Side-chain replacements in an antibody Fv modeled against a DksA C4-type domain-containing protein

The starting design is an antibody Fv that sits across the end of a helix and the following loop in its target, a DksA C4-type domain-containing protein from Bacillaceae. All structures here are computed models, and the binding outcomes drawn from them are predictions rather than measurements. Residues are numbered sequentially along each chain. Binder residues carry the label VH or VL, and unlabeled residues belong to the target.

Target: MYESIRHELLVMRDELKQSLYRNTASTNPQVRQYIQDDLDDVERALLKLEIGVFGVDESTGAQIPYHKLSALPTARTEEEIMYH

Starting design: VH: EVQLVESGAEVKKPGASVKVSCKASGYTFTSSFIHWVRQAPGQRLEWMGWISPDSGQTKYSQKFQDRVTITRDTSASTAYMELSSLRSEDTAIYYCARLLVRLSRSPSNTLSLRLDYWGQGTLVTVSS VL: QSALTQPASVSGSPGQSITISCTGTSSNIGKYNFVSWFQQHPGKAPKLMLYDVSTRPSGVSSRFSGSKSGNTASLTISGLQAEDEADYYCSSLAGNLGLVFGGGTKLTVL

Structure prediction before any mutation:
């Protein structure tokens, strides 16, 4: 079950959309691109949840462990995940 | 080379069960979903369900969820579909197919889904 | 459970182009870009011709192309050849990796 992760991703999406809206023509294009990249990552994770492939490592096809996914829900591969 | 090889044809009586196997080779079995799709004579393809061989998680079509069970044996790289309470209208060819999930490089970061490899099909005949 | 709607049959002459339509709903074709097309010759398993609406797998002729507008996807075959005579099925994602298929279209090459 990924309900907690899904909720977190929905909040992140809404915050990133608002940030992109506030950072229109007066914002450095590189900063806008960084915000858009983060939004794309969140949207991809949400799509994976919706279609049933969330947590699949995109390089190996293996399932990423839950505790790693909860740390970085937008991760594309297990290797991208860093611990504190 | 990727191959999905299904078990041989089956003849069953109404009320029996059938279990079709699908042995995968040429790729890492746990890295892709296996879907089951059937086709009655002269009819459309009909989705039955899928399994993630890594987790064992399944989803079933609403039509079949009371009668179908999909399982796997990771050590044998084999998926199975069992259909119970057979009726004459269950006479069909039963296919397994691999669903590949990957990231498309263009346009950047989009998901790609494809049923790229199919088993040869297993004819199940249900006759009274 | 919704099925995708395809014409029962289409026909064309060698060298012509033909288009097969596949109409779904806002819950499948209209929502996702996960439309596939399969070619099936008699007695054979389906063969993937297009996925993700318009992408050809390796080894599939560039004569096969796909598009989508709203709730309708289309397969176009240009330069028709005798070996193109087959049944064609569309499919779409319907949520939770569930799939929905069209009823199939018999293509006759005259």
């Amino acid at each position: 079950m990924y309900e907690s992760i899904r909720h977190e991703l929905l909040v992140m999406r809404d915050e990133l959309k608002q940030s992109l809206y506030r950072n229109t023509a007066s914002t450095n294009p590189q900063v806008r691109q960084y915000i858009q990249d983060d939004l794309d990552d969140v949207e991809r994770a949400l799509l994976k949840l919706e279609i049933g492939v969330f947590g699949v490592d995109e390089s190996t096809g293996a399932q990423i462990p839950y505790h790693k996914l909860s740390a970085l829900p937008t991760a594309r591969t297990e290797e991208e995940i860093m611990y504190h | 080379e990727v191959q999905l090889v299904e078990s041989g044809a089956e003849v069953k009586k109404p009320g029996a069960s059938v279990k079709v196997s699908c042995k995968a080779s040429g790729y890492t079995f746990t890295s892709s979903f296996i879907h089951w799709v059937r086709q009655a004579p002269g009819q459309r393809l009909e989705w039955m369900g899928w399994i993630s061989p890594d987790s064992g998680q399944t989803k079933y079509s609403q039509k079949f969820q009371d009668r179908v069970t999909i399982t796997r044996d990771t050590s044998a790289s084999t998926a199975y579909m069992e259909l119970s309470s057979l009726r004459s209208e269950d006479t069909a060819i039963y296919y397994c197919a691999r669903l590949l999930v990957r990231l498309s490089r263009s346009p950047s970061n989009t998901l790609s889904l494809r049923l790229d490899y199919w088993g040869q099909g297993t004819l199940v005949t249900v006759s009274s | 459970q919704s099925a995708l709607t395809q014409p029962a049959s289409v026909s064309g002459s060698p060298g012509q182009s033909i288009t097969i339509s596949c109409t779904g709903t806002s819950s499948n074709i209209g929502k996702y870009n996960f439309v596939s097309w399969f070619q099936q010759h008699p007695g054979k398993a389906p063969k993937l011709m297009l996925y993700d609406v318009s992408t050809r797998p390796s080894g599939v002729s560039s004569r096969f192309s796909g598009s989508k507008s709203g709730n309708t996807a289309s397969l176009t075959i240009s330069g028709l050849q005798a070996e193109d005579e087959a049944d064609y099925y569309c499919s779409s994602l319907a949520g939770n990796l569930g799939l929905v298929f069209g009823g199939g279209t018999k293509l006759t090459v005259l």

The light chain covers the end of the helix. VL K31 forms a salt bridge with E50, while VL Y32 hydrogen-bonds to E50 and lies against L47, E50 and I51. VL F34 and VL L93 also meet I51. The backbones of VL N96 and VL L97 hydrogen-bond to those of E50 and I51, respectively.

The heavy chain mostly follows the loop. VH F33 and VH V101 join VL L97 against V53, VH L103 rests on E58, VH S31 meets G61, and VH D54 hydrogen-bonds to the backbone of Q63. VH L111 reaches back to L47 and K48. This design is the initial running best, and each variant is built on and compared with the running best of the moment.

The first variant combines L to V at VH position 111 with L to V at VL position 97, and is predicted to be deleterious. These CDR-H3 and CDR-L3 leucines cover L47, K48 and V53, and with valines the model finds no reliable placement for the Fv. The shorter side chains may fall short of those surfaces, though either replacement could be responsible.

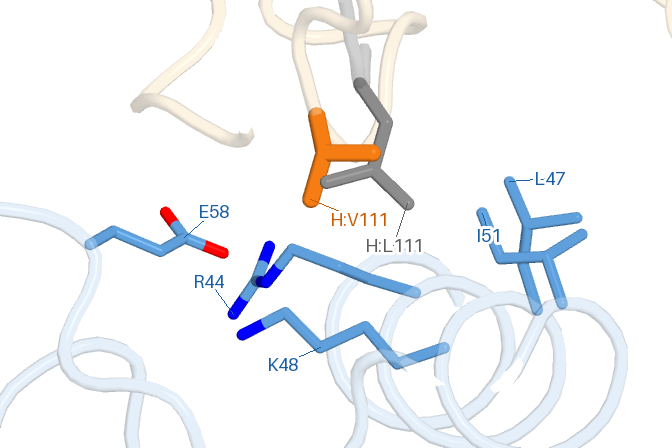
L to V at VH position 111 near L47, K48 and I51, with the old side chain gray, the new one orange and target residues blue. Dashes in these pictures mark polar contacts in a single prediction; the text counts only contacts that most of the models share.

Replacing F with W at VL position 34 is predicted to be deleterious. The CDR-L1 phenylalanine lies against I51, whereas the tryptophan variant has no well-defined docking. The larger ring probably crowds the groups gathered around I51.

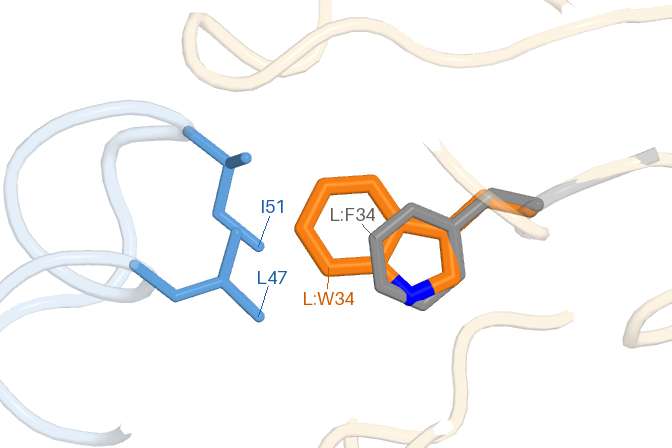
F to W at VL position 34 near L47 and I51, with the variant overlaid on the earlier design's pose.

For Y to I at VL position 32, the prediction is deleterious. The tyrosine spans L47, E50 and I51, and with isoleucine the binding mode becomes uncertain. A branched aliphatic group likely cannot cover the helix as a flat ring does.

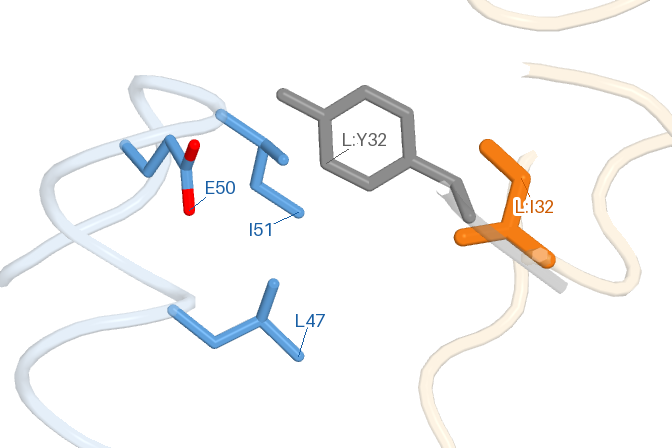
Y to I at VL position 32, beside L47, E50 and I51.

Together, S to K at VH position 31, I to V at VL position 29 and K to G at VL position 31 are predicted to be deleterious. The complex is no longer modeled with confidence. Glycine cannot keep the salt bridge to E50, and lysine puts a long side chain where serine met G61, while VL I29 has no consistent target contact to lose. The missing salt bridge is a plausible but unisolated cause.

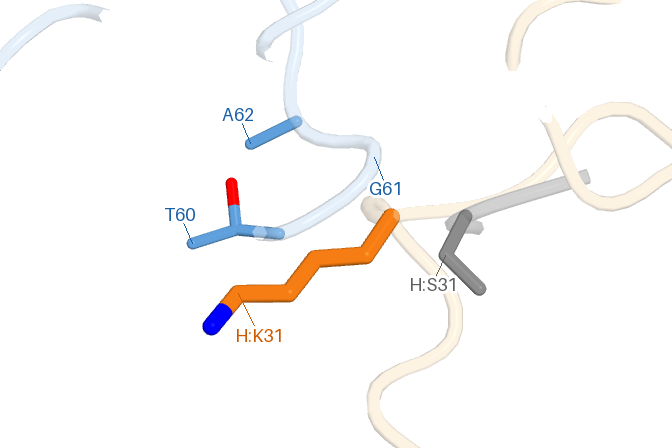
S to K at VH position 31, beside T60, G61 and A62.

The pairing of N to D at VH position 109 with F to Y at VL position 34 is predicted to be neutral. In CDR-H3, a glancing contact with R44 gives way to a salt bridge with R76. The tyrosine, however, only brushes L47 and I51, loosening the packing that phenylalanine provides. A gain and a loss may cancel, and neither replacement is kept.

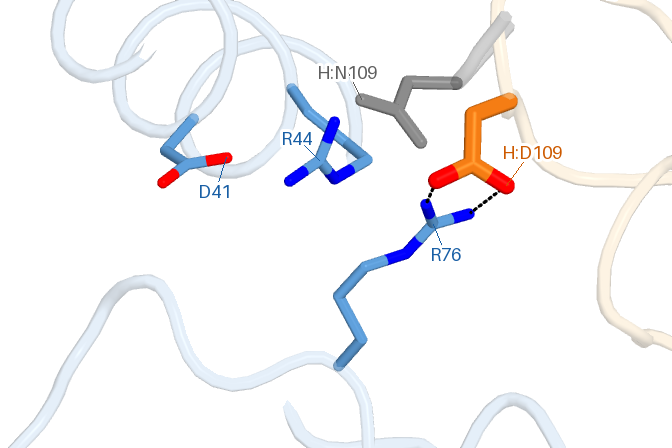
N to D at VH position 109, with D41, R44 and R76.

A variant with L to Y at VH position 103, Y to R at VL position 32 and L to F at VL position 97 is predicted to be deleterious. The original residues contact E58, the helix end and V53, and the new set yields no dependable pose. Arginine could in principle pair with E50, but it removes the aromatic ring, while the other replacements add bulk. Their effects cannot be separated.

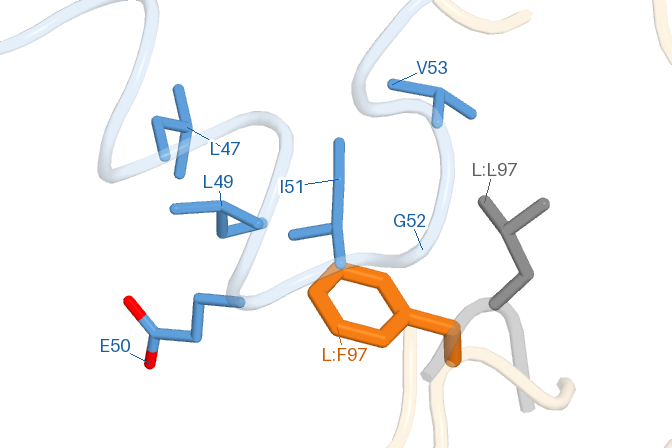
L to F at VL position 97 near I51, G52 and V53, with the variant overlaid on the earlier design's pose.

Changing D to S at VH position 54 is predicted to make little difference. The CDR-H2 aspartate's hydrogen bond to the Q63 backbone dwindles to a slight touch, suggesting that this bond contributes little. The running best retains aspartate.

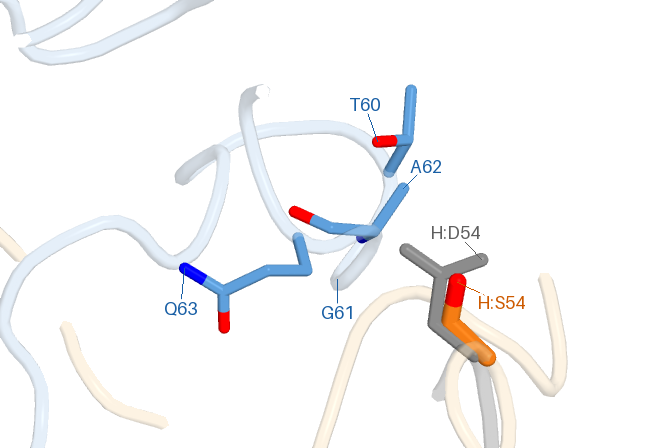
D to S at VH position 54 near A62 and Q63, with the old binder overlaid on the new pose.

At VL position 93, L to P is predicted to be deleterious. Leucine lies against I51, and with proline the Fv cannot be placed reliably. Proline offers less reach and restricts the backbone, so it may both uncover I51 and distort CDR-L3.

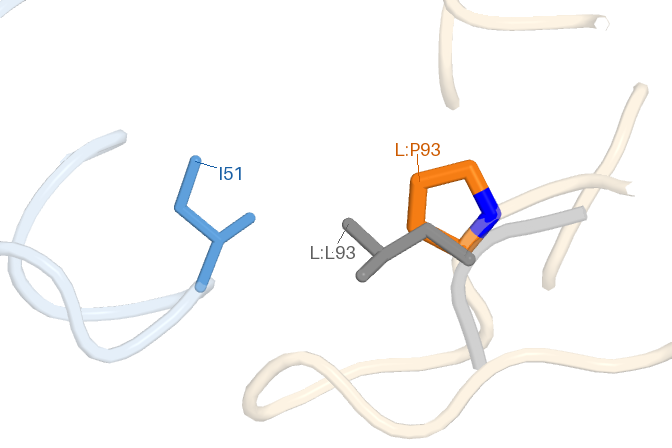
L to P at VL position 93, beside I51.

Combining L to P at VH position 111, Y to D at VL position 32 and N to F at VL position 96 gives a deleterious prediction. No convincing arrangement emerges to replace the contacts with L47, K48, E50 and I51. Aspartate puts a negative charge near E50 and proline may reshape CDR-H3, but the result cannot be assigned to any one replacement.

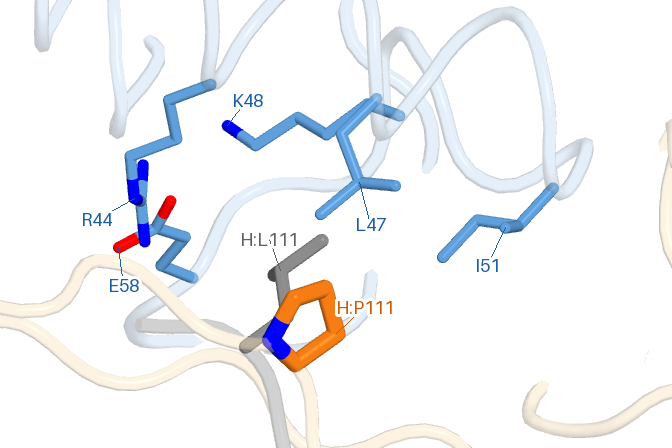
L to P at VH position 111, near L47, K48 and I51.

The replacement of L with T at VH position 103 is predicted to be beneficial. Leucine only rests against E58, whereas threonine hydrogen-bonds to it and also pairs with it backbone to backbone. A small hydroxyl-bearing residue appears to suit this charged spot and may let CDR-H3 approach more closely. This variant becomes the running best.

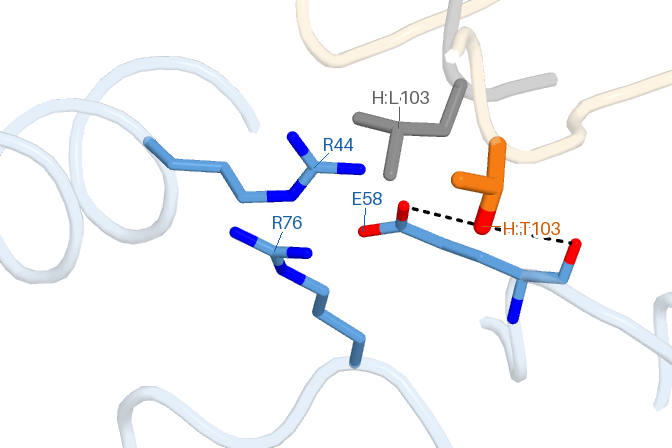
L to T at VH position 103, with R44, E58 and R76.

With D to K at VH position 54, the predicted effect is deleterious. In this comparison both residues merely graze Q63, so the contacts do not explain the result.

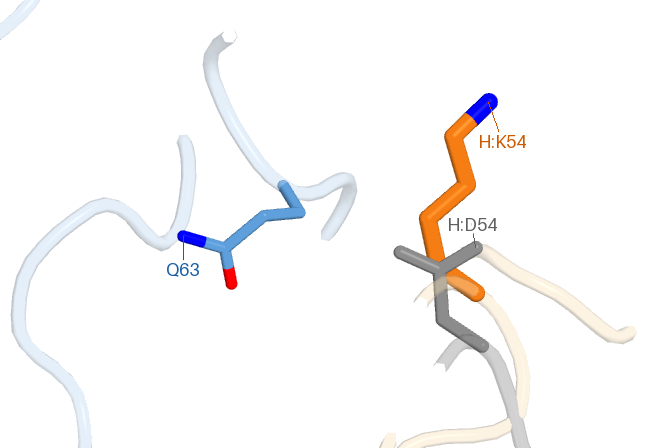
D to K at VH position 54, beside Q63.

Introducing S to Q at VH position 31 along with T to L at VH position 103 is predicted to be deleterious. The reversion removes the hydroxyl available to E58, glutamine adds length beside G61, and the docking becomes uncertain. Leucine has already compared unfavorably with threonine, so glutamine's share is unclear.

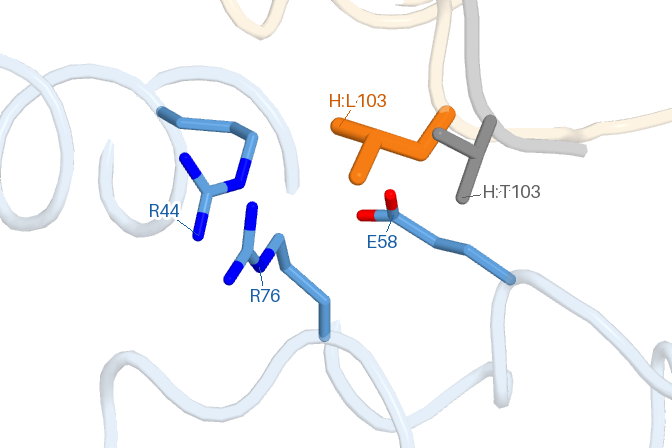
T to L at VH position 103, with R44, E58 and R76.

On its own, T to V at VH position 103 is predicted to be deleterious. The hydrogen-bonded arrangement with E58 gives way to a poorly defined complex. Valine has nearly the shape of threonine, with a methyl in place of the hydroxyl, which suggests that the hydroxyl matters beyond small size.

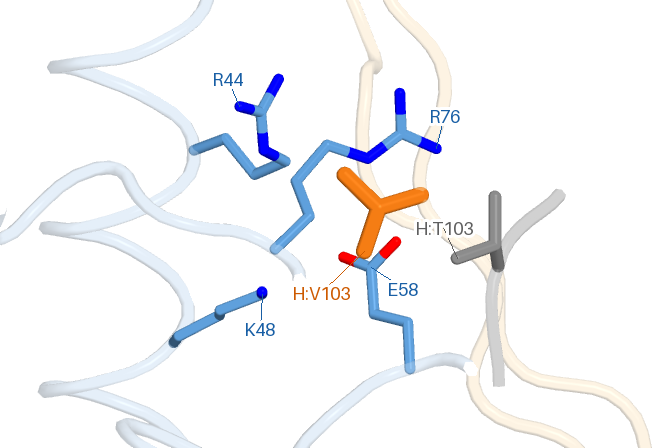
T to V at VH position 103, near K48, E58 and R76.

Exchanging Y for F at VL position 32 is predicted to be neutral. Phenylalanine loses the hydrogen bond to E50 but still covers L47, E50 and I51. Set beside the isoleucine variant, this points to the ring as the important feature. Tyrosine stays in the running best.

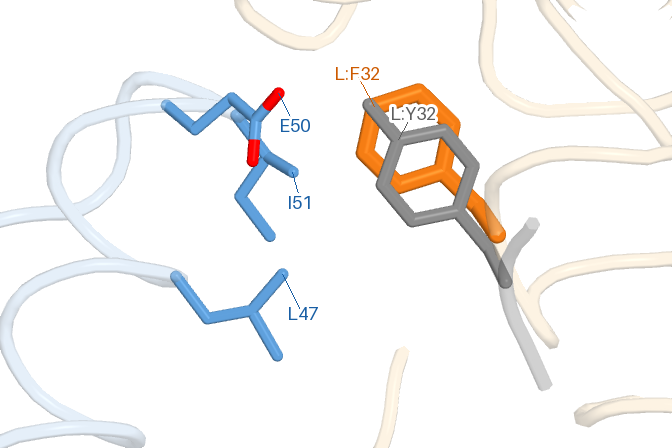
Y to F at VL position 32, beside L47, E50 and I51.

Made alone, N to F at VL position 96 is predicted to be beneficial. In the running best the asparagine only skims I51, while phenylalanine settles against I51 and G52. Glycine's lack of a side chain probably leaves room for the ring to bury more nonpolar surface. The replacement is carried forward, and its earlier unfavorable combination likely reflects the accompanying changes.

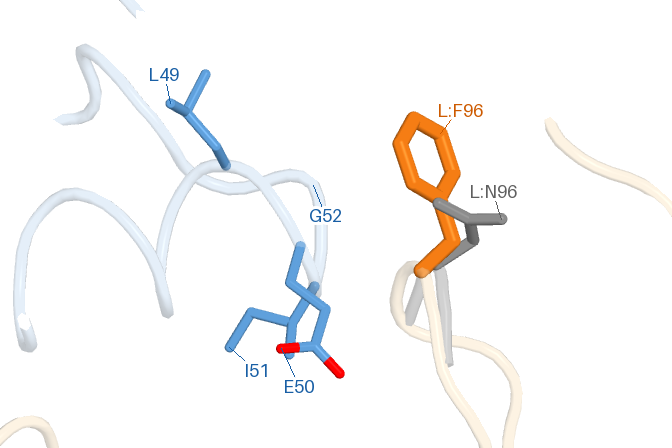
N to F at VL position 96, near E50, I51 and G52.

The prediction for R to M at VH position 102 is deleterious. Arginine lies against S59, whereas methionine makes only a faint contact with E58. VH L113 gains a contact with I51, but VH V101 loses one with V56. The long, positively charged arginine may be better suited to holding CDR-H3 along this polar, acidic loop.

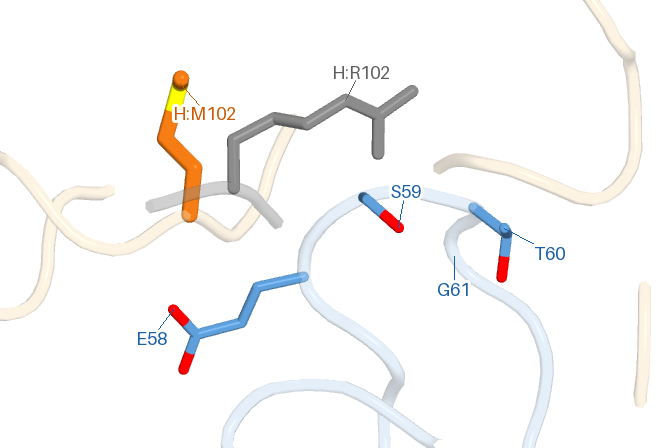
R to M at VH position 102, near E58, S59 and T60.

Jointly, T to R at VH position 110 and K to R at VL position 31 are predicted to be beneficial. The VL arginine preserves the salt bridge with E50. VH position 110 goes from no consistent contact to a light touch on R44, and the backbone of VH N109 gains a hydrogen bond to R44. A small shift in CDR-H3 or better pairing with E50 could account for the gain. Both replacements enter the running best.

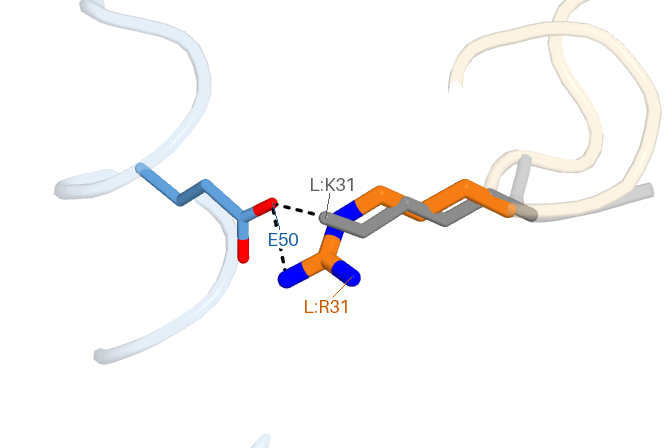
K to R at VL position 31, beside E50.

A variant carrying S to N at VH position 31, S to G at VH position 108 and G to Q at VL position 98 is predicted to be beneficial. Where the CDR-H1 serine only brushes T60 and G61, asparagine hydrogen-bonds to the T60 backbone and lies along T60, G61 and A62. The other replaced positions have no consistent target contact before or after. VH R102 gains a contact with T60, while VH L111 leaves L47 and VH D54 loses its intermittent bond to Q63. The short amide's fit to exposed backbone is the most visible explanation, although indirect effects of the other replacements remain possible. All three are retained.

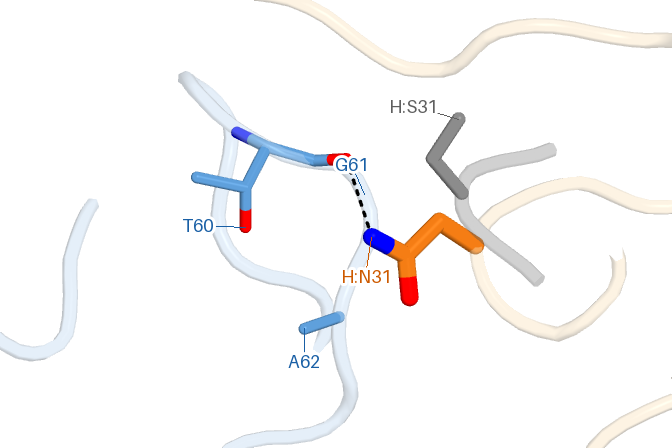
S to N at VH position 31, beside T60, G61 and A62.

That variant is the best overall, with a confidently modeled interface and predicted binding far better than that of the starting design. It carries VH N31, T103, G108 and R110, and VL R31, F96 and Q98. In its model, R76 also forms hydrogen bonds with VH T103 and the backbone of VH N109.

Final design: VH: EVQLVESGAEVKKPGASVKVSCKASGYTFTNSFIHWVRQAPGQRLEWMGWISPDSGQTKYSQKFQDRVTITRDTSASTAYMELSSLRSEDTAIYYCARLLVRTSRSPGNRLSLRLDYWGQGTLVTVSS VL: QSALTQPASVSGSPGQSITISCTGTSSNIGRYNFVSWFQQHPGKAPKLMLYDVSTRPSGVSSRFSGSKSGNTASLTISGLQAEDEADYYCSSLAGFLQLVFGGGTKLTVL

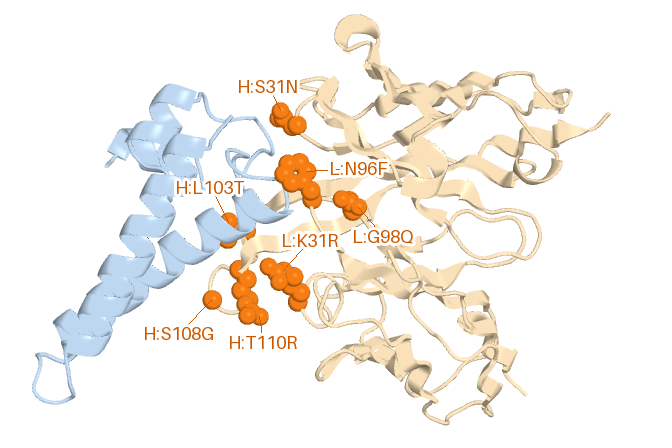
The whole final complex, with the target pale blue, the binder pale orange and side chains that differ from the start as orange spheres.

For this target, the predictions favor nonpolar cover from L47 to V56, centered on I51. That means an aromatic ring at VL position 32, phenylalanine at VL positions 34 and 96, and leucine at VL position 93. The favored design also keeps VL L97, VH F33 and VH V101 against V53, VH L111 against K48 and E58, and a positive side chain at VL position 31 opposite E50, although none of these is tested alone. Along E58 to A62, the predictions favor polar partners: threonine at VH position 103, arginine at VH position 102 and, less certainly, asparagine at VH position 31. They disfavor tryptophan at VL position 34, loss of the ring at VL position 32, proline at VL position 93, lysine at VH position 54, and the nonpolar residues tried at VH positions 102 and 103.